# Sequence changes in an antibody Fv against a Bacteroidota phosphoribosylpyrophosphate synthetase

Target sequence: MTLNGYDTLVEASNDLRKRGFTARYELKGNKLENIETHKTYQPEDLQIVEYHRFEGKSNPADSAIIFALEMIGEEEKGTVIMNYSSEVNMDLFAFMDKVRIKPSVSD

Starting Fv: VH: QVQLVQSGSEVKKPGASVKVSCKASGYTSTSGFISWVRQAPGQGLEWMGWILPSFGFAKYGNNLQGRVTVTTDTSTATAYMEVRSLTSDDTAVYYCARMGLVIPKYYTLVWGQGTLVTVSS VL: DVVMTQSPLSLPVTLGQPASISCRSSQSLLDSDGDILLNWFQQRPGQSPRRLIYKASNRASGVPDRFSGSGSGTTFTLKISRVEAEDVGIYYCMQSFTAVLTFGQGTKVEIK

Structure prediction before any mutation:
């Protein structure tokens, strides 16, 4: 599992897209939704391949995480971004906390 | 059921650092946060920060001026909180607390017994 | 940060009488699921805090029914219907609506 291999969130997102993580997800209610297809997933449908943390400029409160996700039993791959400024959606933290982390096979 | 056991009291000199441990027993899942809260003598509770152990993702209170770091060691089910550049104003009891996240956002909170840190001038 | 303001800060009470503690938030604590993310904690002398009330009005496990919470929007109340000797201590409200957690100043309950 690769952590913090990028200088910026944009660099991470672009590289992950080049590596096949092209779908983008957002939490809708208690399910994760592909924003283009509107297909939804439960935590058990997913696994985390890698994640990258980004700290805010002068305050950790502006930090973010990007997750690279695979759909179990499907070919779809994509990303979800979690920000935790003062208005962060704690429901997304709760959702992602239930998603299993894929054991590293390349590291 | 989860219990939180903290390291023993410490006496430190100004300018030093302190690292308090908080060990979970009873098989802590990856769900939920570990929060750190302190209480100076005769004062109220002050939230210091939390960590989401699954991802090492942490958030801190602004009043701590970047002097606080929280970490976890999942192999030992232990969370750590470090305060650097101590002053006498940092004399307090330091608590860890586990906050569970459930959808919907119901929290279950278990507190450690507290760790007294005394910073003597 | 969400500011939490308690009143009174000191509350002398007579055993067997009711007590009431107020807490106000600088913004609504109502989430999109309809839950009010306001908690009450009790700290007895020399002890760690313990949770009394979650989601504004739900008693935590093991909390006597003389404790009740109410409120909505930005104003919340903790009530003790009949104060007992073991109720001495400091009571805190705390919001968990935002990722930056904040406490009220505390209300010290003591026997006259």
């Amino acid at each position: 599992m690769t952590l913090n291999g990028y200088d910026t969130l944009v660099e991470a997102s672009n590289d992950l897209r080049k590596r096949g993580f092209t779908a983008r997800y957002e939490l809708k209610g208690n399910k994760l939704e592909n924003i283009e297809t509107h297909k939804t997933y439960q935590p058990e449908d997913l696994q985390i391949v890698e994640y990258h943390r980004f700290e805010g400029k002068s305050n950790p409160a502006d930090s973010a995480i990007i997750f690279a996700l695979e759909m179990i039993g499907e070919e779809e791959k994509g990303t979800v971004i979690m920000n935790y400024s003062s208005e962060v959606n704690m429901d997304l933290f709760a959702f992602m906390d239930k998603v299993r982390i894929k054991p590293s096979v390349s590291d | 059921q989860v219990q939180l056991v903290q390291s023993g009291s410490e006496v430190k000199k100004p300018g030093a650092s302190v690292k308090v441990s908080c060990k979970a027993s009873g098989y802590t899942s990856t769900s939920g946060f570990i929060s750190w809260v302190r209480q100076a003598p005769g004062q109220g509770l002050e939230w210091m920060g939390w960590i989401l152990p699954s991802f090492g993702f942490a958030k801190y209170g602004n009043n701590l001026q970047g002097r606080v770091t929280v970490t976890t060691d999942t192999s030992t089910a232990t969370a750590y909180m470090e305060v650097r550049s101590l002053t006498s104003d940092d004399t307090a009891v330091y608590y860890c607390a586990r906050m569970g996240l459930v959808i919907p956002k119901y929290y279950t909170l278990v507190w450690g017994q507290g760790t007294l840190v005394t910073v003597s001038s | 940060d969400v500011v939490m303001t308690q009143s009174p800060l000191s509350l002398p009470v007579t055993l067997g009488q009711p007590a009431s503690i107020s807490c106000r938030s600088s913004q609504s604590l109502l989430d999109s699921d309809g839950d009010i993310l306001l908690n009450w904690f009790q700290q007895r002398p020399g002890q760690s805090p313990r949770r009394l009330i979650y989601k504004a009005s739900n008693r935590a496990s093991g909390v006597p029914d003389r404790f009740s919470g109410s409120g909505s929007g930005t104003t919340f109340t903790l009530k003790i219907s009949r104060v007992e000797a073991e109720d001495v201590g400091i009571y805190y409200c705390m919001q968990s609506f935002t990722a930056v957690l904040t406490f009220g100043q505390g209300t010290k309950v003591e026997i006259k």

The target was phosphoribosylpyrophosphate synthetase from Bacteroidota, possibly a single domain of it. The starting Fv covered a helix bearing Met90, Asp91, Phe93 and Asp97, and neighbouring strands bearing Ile48, Tyr51, Arg53, Ile65 and Phe67. All structures and binding effects were computed and would require experimental testing.

H: and L: mark the antibody's heavy and light chains, and unprefixed residues belong to the target. Numbering is sequential along each chain. Each mutant was compared with the parent sequence, the best design up to that point.

## H:Serine 31 to glutamine, H:serine 54 to glycine and L:aspartate 33 to glutamine

H:Ser31 in CDR-H1 grazed Asp97, H:Ser54 in CDR-H2 hydrogen-bonded to it, and L:Asp33 in CDR-L1 lay near the like-charged Asp91. The mutant was predicted to bind worse and had no reliable pose. Losing the H:Ser54 hydroxyl may have contributed, but the changes were not separated.

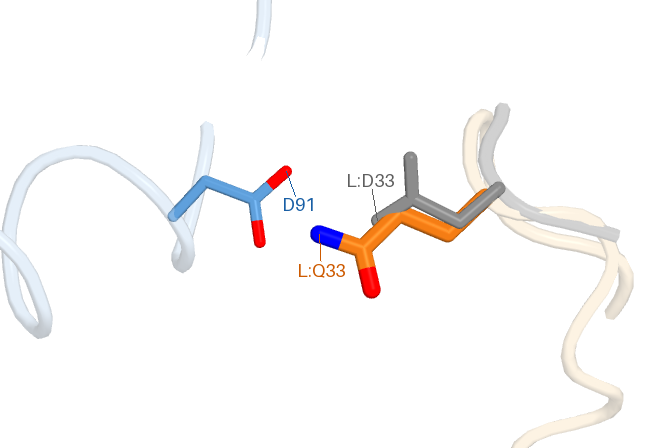
L:Aspartate 33 to glutamine near Asp91, overlaid on the parent's pose, with the old side chain gray, the new one orange and target residues blue. Here and below, any dashes link polar atoms that lie close in one sampled model; the discussion ignores those that don't recur across predictions.

## L:Aspartate 33 to glutamate

This change lengthened the acidic side chain near Asp91. It was predicted to be neutral. L:Glu33 brushed Gly29, and packing of H:Phe55 on Asp97 and H:Lys105 on Asp91 was lost, possibly offsetting any relief of repulsion.

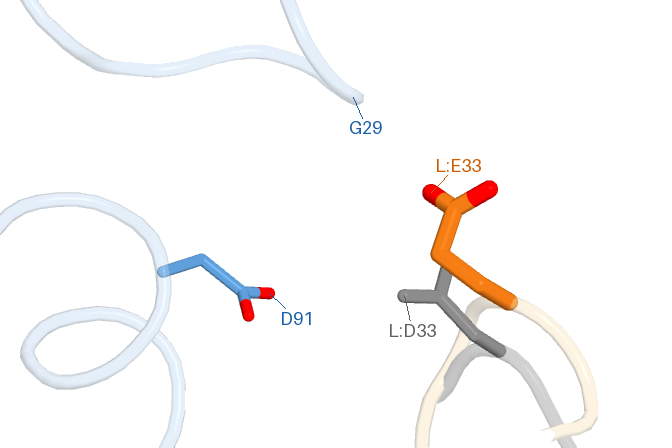
L:Aspartate 33 to glutamate, with Gly29 and Asp91.

## H:Phenylalanine 55 to tyrosine, H:lysine 105 to threonine and H:tyrosine 107 to tryptophan

H:Phe55 in CDR-H2 sat among Ile48, Tyr51, Phe67, Met96, Asp97 and Ile101. In CDR-H3, H:Lys105 formed a salt bridge with Asp91 and H:Tyr107 lightly touched Met90. This mutant was inferior by the score, and its placement was uncertain. A hydroxyl in a largely nonpolar pocket or removal of the salt bridge could have been responsible.

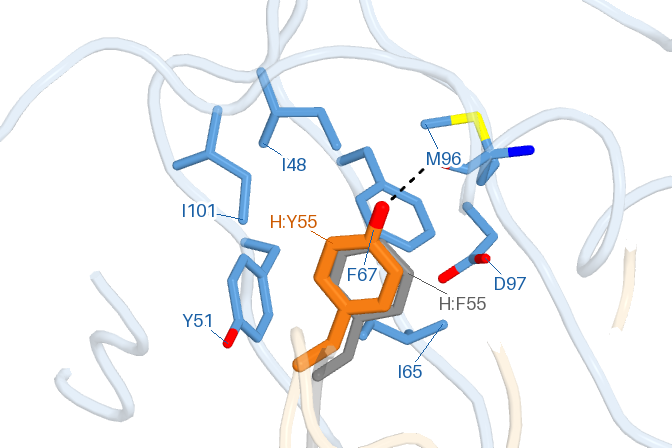
H:Phenylalanine 55 to tyrosine, with Ile48, Tyr51, Phe67 and Met96.

## H:Phenylalanine 57 to arginine

H:Phe57 in CDR-H2 rested against Arg53, Ile65, Tyr84 and Phe93. The predicted effect was negative. No dependable pose emerged, but a positive charge would plausibly be unwelcome on a hydrophobic patch beside Arg53.

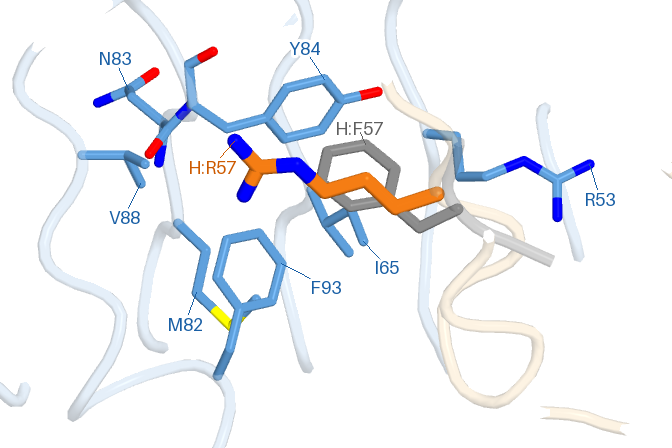
H:Phenylalanine 57 to arginine, overlaid on the parent's pose, with Arg53, Ile65, Tyr84 and Phe93.

## H:Glycine 32 to aspartate

The backbone of H:Gly32 in CDR-H1 hydrogen-bonded to Asp97. The mutant was expected to be a weaker binder and could not be placed with confidence. The added carboxylate may have crowded or repelled Asp97.

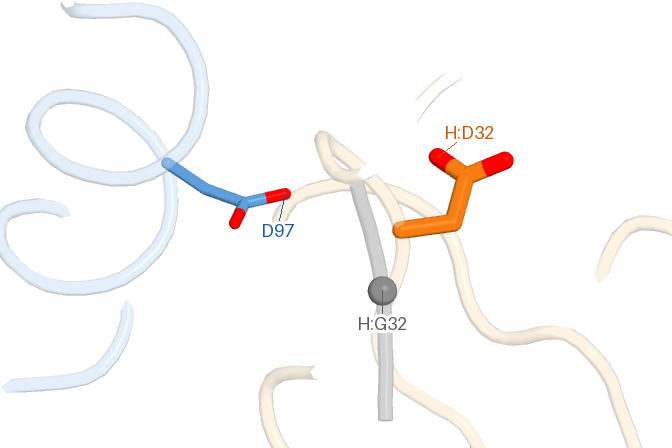
H:Glycine 32 to aspartate, with Asp97.

## H:Phenylalanine 57 to isoleucine

A branched aliphatic side chain replaced the ring lying against Arg53, Ile65, Tyr84 and Phe93. The change was predicted to be beneficial and entered the parent sequence. H:Ile57 kept all but the Arg53 contact, and H:Phe55 now reached Ile65. A smaller hydrophobic residue may have let its neighbour settle more closely.

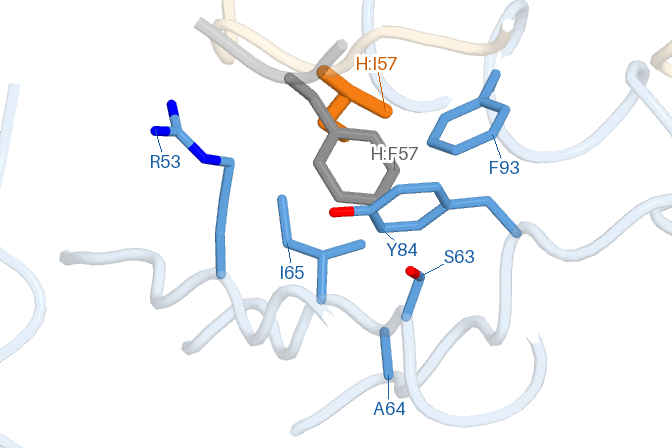
H:Phenylalanine 57 to isoleucine, with Arg53, Ile65, Tyr84 and Phe93.

## H:Serine 54 to lysine, H:valine 102 to leucine and L:alanine 99 to isoleucine

H:Ser54 hydrogen-bonded to Asp97, H:Val102 in CDR-H3 had no stable contact, and L:Ala99 in CDR-L3 skimmed Ser85, Ser86 and Val88. The mutant was predicted to bind better, and all three changes were carried forward.

H:Lys54 hydrogen-bonded to the backbone of Asp97 and Val99 and lay against Asp97 and Ile101. L:Ile99 packed against Tyr84, Val88, Met90 and Phe93 and made a main-chain hydrogen bond with Val88, whereas H:Leu102 only grazed Lys98. Elsewhere, L:Asp33 gained a hydrogen bond to Asn30. Lysine's reach and isoleucine's larger nonpolar surface both offered explanations, but neither was tested alone.

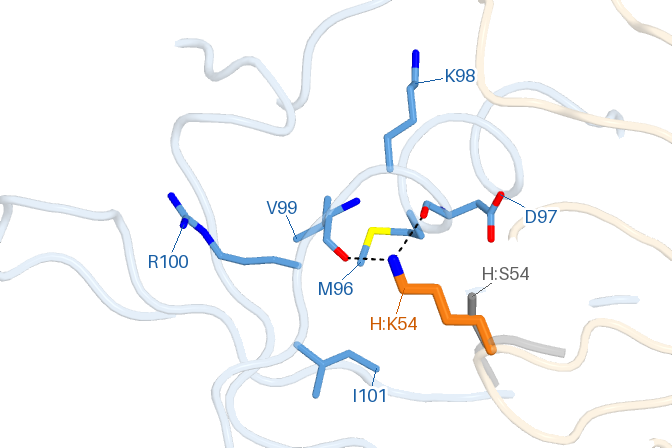
H:Serine 54 to lysine, with Asp97, Val99 and Ile101.

## H:Phenylalanine 55 to tryptophan

H:Phe55 now contacted Ile48, Tyr51, Ile65, Phe67, Met96 and Ile101, and its backbone bonded to Arg53. Tryptophan was predicted to be deleterious. It kept the backbone bond but lost Ile65 and Met96, suggesting that the larger ring fitted the pocket less well.

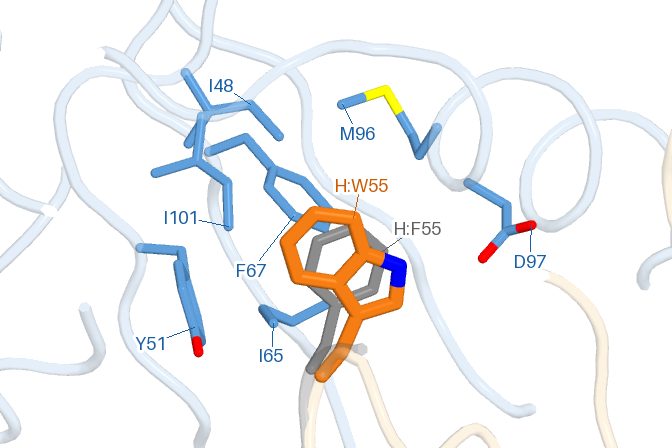
H:Phenylalanine 55 to tryptophan, with Ile48, Tyr51, Ile65, Phe67 and Met96.

## H:Glycine 32 to histidine, H:phenylalanine 55 to leucine and L:phenylalanine 97 to leucine

H:Gly32 bonded to Asp97 and H:Phe55 filled its pocket. L:Phe97 in CDR-L3 leaned on Asn89 and made a main-chain hydrogen bond with Met90. The mutant was predicted to bind far worse. H:His32 lost the Asp97 bond, and H:Leu55 packed against only Phe67 and Ile101, while L:Leu97 preserved the old contacts. The heavy-chain changes were therefore the likelier causes, although neither was isolated.

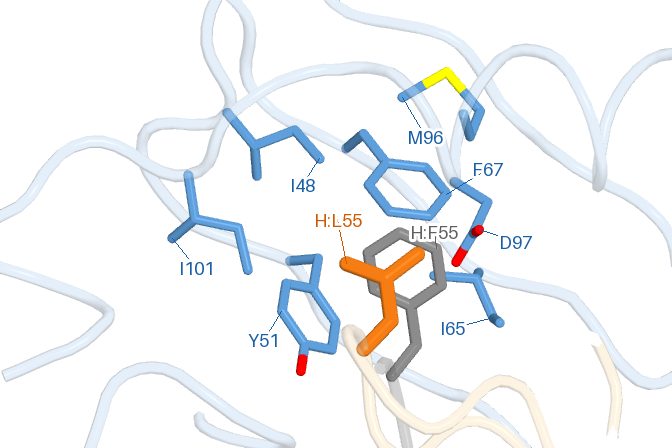
H:Phenylalanine 55 to leucine, with Ile48, Tyr51, Phe67 and Ile101.

## L:Aspartate 31 to arginine

L:Asp31 in CDR-L1 lay close to the negative charge of Asp91. Reversing its charge had a negative predicted effect. L:Arg31 formed a salt bridge with Asp91, but the hydrogen bonds from L:Asp33 to Asn30 and from L:Phe97 to Met90 disappeared. Accommodating the long side chain may have cost more than the ion pair returned.

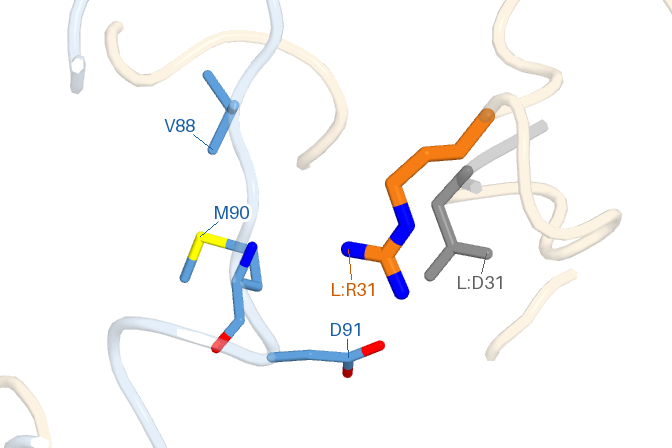
L:Aspartate 31 to arginine, with the parent overlaid on the mutant's pose, near Val88, Met90 and Asp91.

## L:Phenylalanine 97 to isoleucine

L:Phe97 touched Asn89 and bonded to the Met90 backbone. The mutant was about equal to the parent sequence by the score. L:Ile97 lost the Asn89 packing but kept the main-chain bond, implying that the ring contributed little.

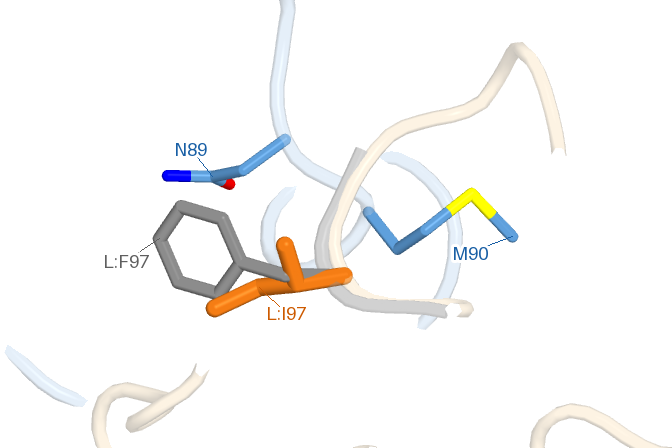
L:Phenylalanine 97 to isoleucine, with Asn89 and Met90.

## L:Aspartate 33 to serine

In this parent sequence, L:Asp33 hydrogen-bonded to Asn30. Serine was predicted to be neutral. It made only slight contact with Asn30, so that bond appeared dispensable.

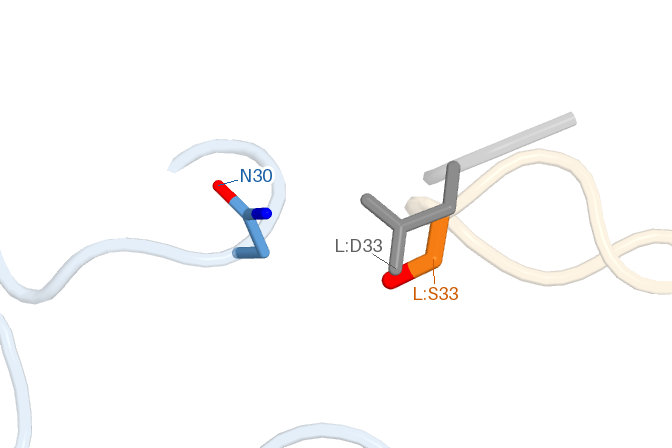
L:Aspartate 33 to serine, with Asn30.

## H:Phenylalanine 55 to isoleucine

This change removed the ring from the pocket lined by Ile48, Tyr51, Ile65, Phe67, Met96 and Ile101. The mutant was expected to be a much weaker binder. H:Ile55 retained the backbone bond to Arg53 but packed against only Tyr51 and Phe67. Like leucine, it was probably too small to fill the space.

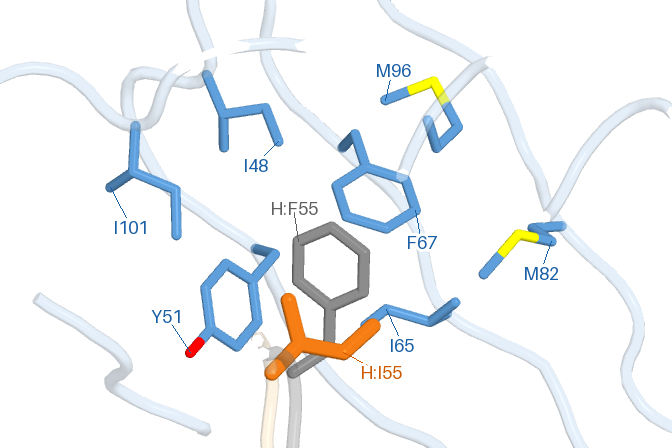
H:Phenylalanine 55 to isoleucine, with Ile48, Tyr51, Phe67, Met96 and Ile101.

## L:Aspartate 31 to asparagine

An amide replaced the L:Asp31 carboxylate near Asp91. The predicted effect was positive, and the change joined the parent sequence. L:Asn31 made little contact with Asp91, but the adjacent L:Ser32 backbone gained a hydrogen bond to it, and the H:Gly56 backbone bonded to Arg53. Asparagine probably relieved the repulsion without arginine's bulk.

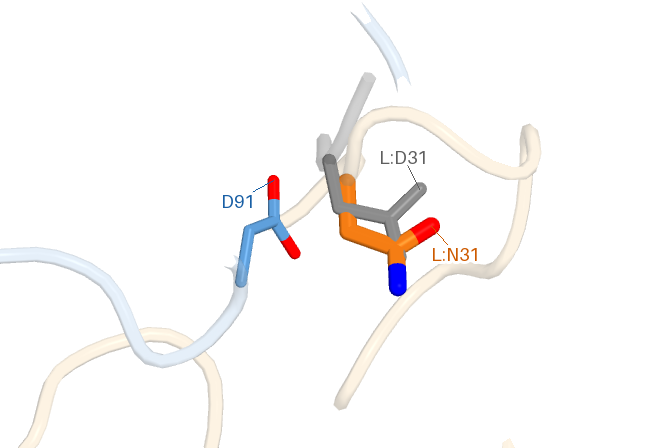
L:Aspartate 31 to asparagine, with Asp91.

## L:Aspartate 33 to glutamine

L:Asp33 still hydrogen-bonded to Asn30. The mutant was predicted to bind worse. L:Gln33 merely brushed Asn30, but serine had lost the same bond without penalty, so the contacts did not explain the difference.

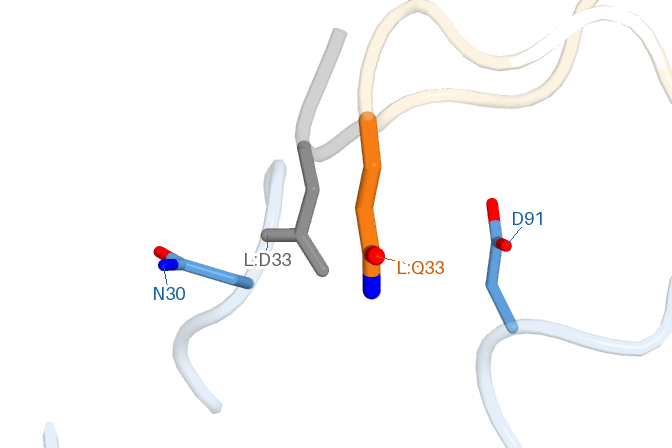
L:Aspartate 33 to glutamine, with Asn30 and Asp91.

## Final design and interface preferences

The best design carried H:Lys54, H:Ile57, H:Leu102, L:Asn31 and L:Ile99. It was predicted to bind far better than the starting Fv, with moderate confidence in the modelled interface.

Final Fv: VH: QVQLVQSGSEVKKPGASVKVSCKASGYTSTSGFISWVRQAPGQGLEWMGWILPKFGIAKYGNNLQGRVTVTTDTSTATAYMEVRSLTSDDTAVYYCARMGLLIPKYYTLVWGQGTLVTVSS VL: DVVMTQSPLSLPVTLGQPASISCRSSQSLLNSDGDILLNWFQQRPGQSPRRLIYKASNRASGVPDRFSGSGSGTTFTLKISRVEAEDVGIYYCMQSFTIVLTFGQGTKVEIK

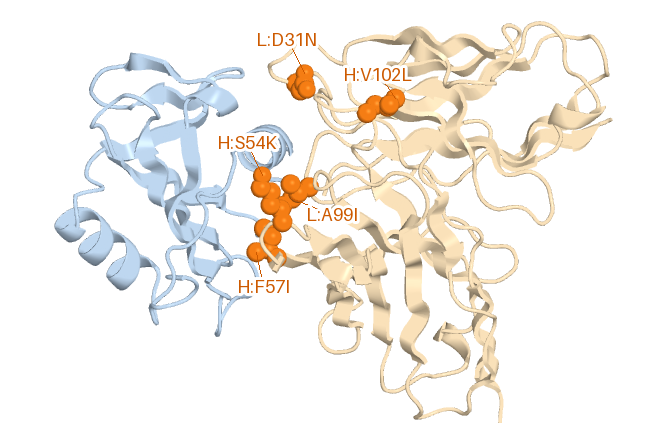
The final complex, with the target pale blue, the binder pale orange and side chains differing from the start as orange spheres.

The predictions favored hydrophobic side chains of matching size: phenylalanine at H:55, in the pocket around Tyr51 and Phe67, and isoleucine at H:57, against Tyr84 and Phe93. They also favored H:Lys54 reaching the backbone of Asp97 and Val99 and L:Ile99 covering Val88, Met90 and Phe93, although these were assessed only together with H:Leu102. Near the target's acidic residues, they preferred glycine at H:32 beside Asp97 and a compact, neutral amide at L:31 beside Asp91. L:97 tolerated isoleucine with its main-chain bond to Met90 intact, and L:33 tolerated serine or glutamate.

The predictions argued against a larger ring or an aliphatic residue at H:55, arginine at H:57 or L:31, glutamine at L:33, and acidic side chains at H:32 or L:31, where they faced the target's aspartates.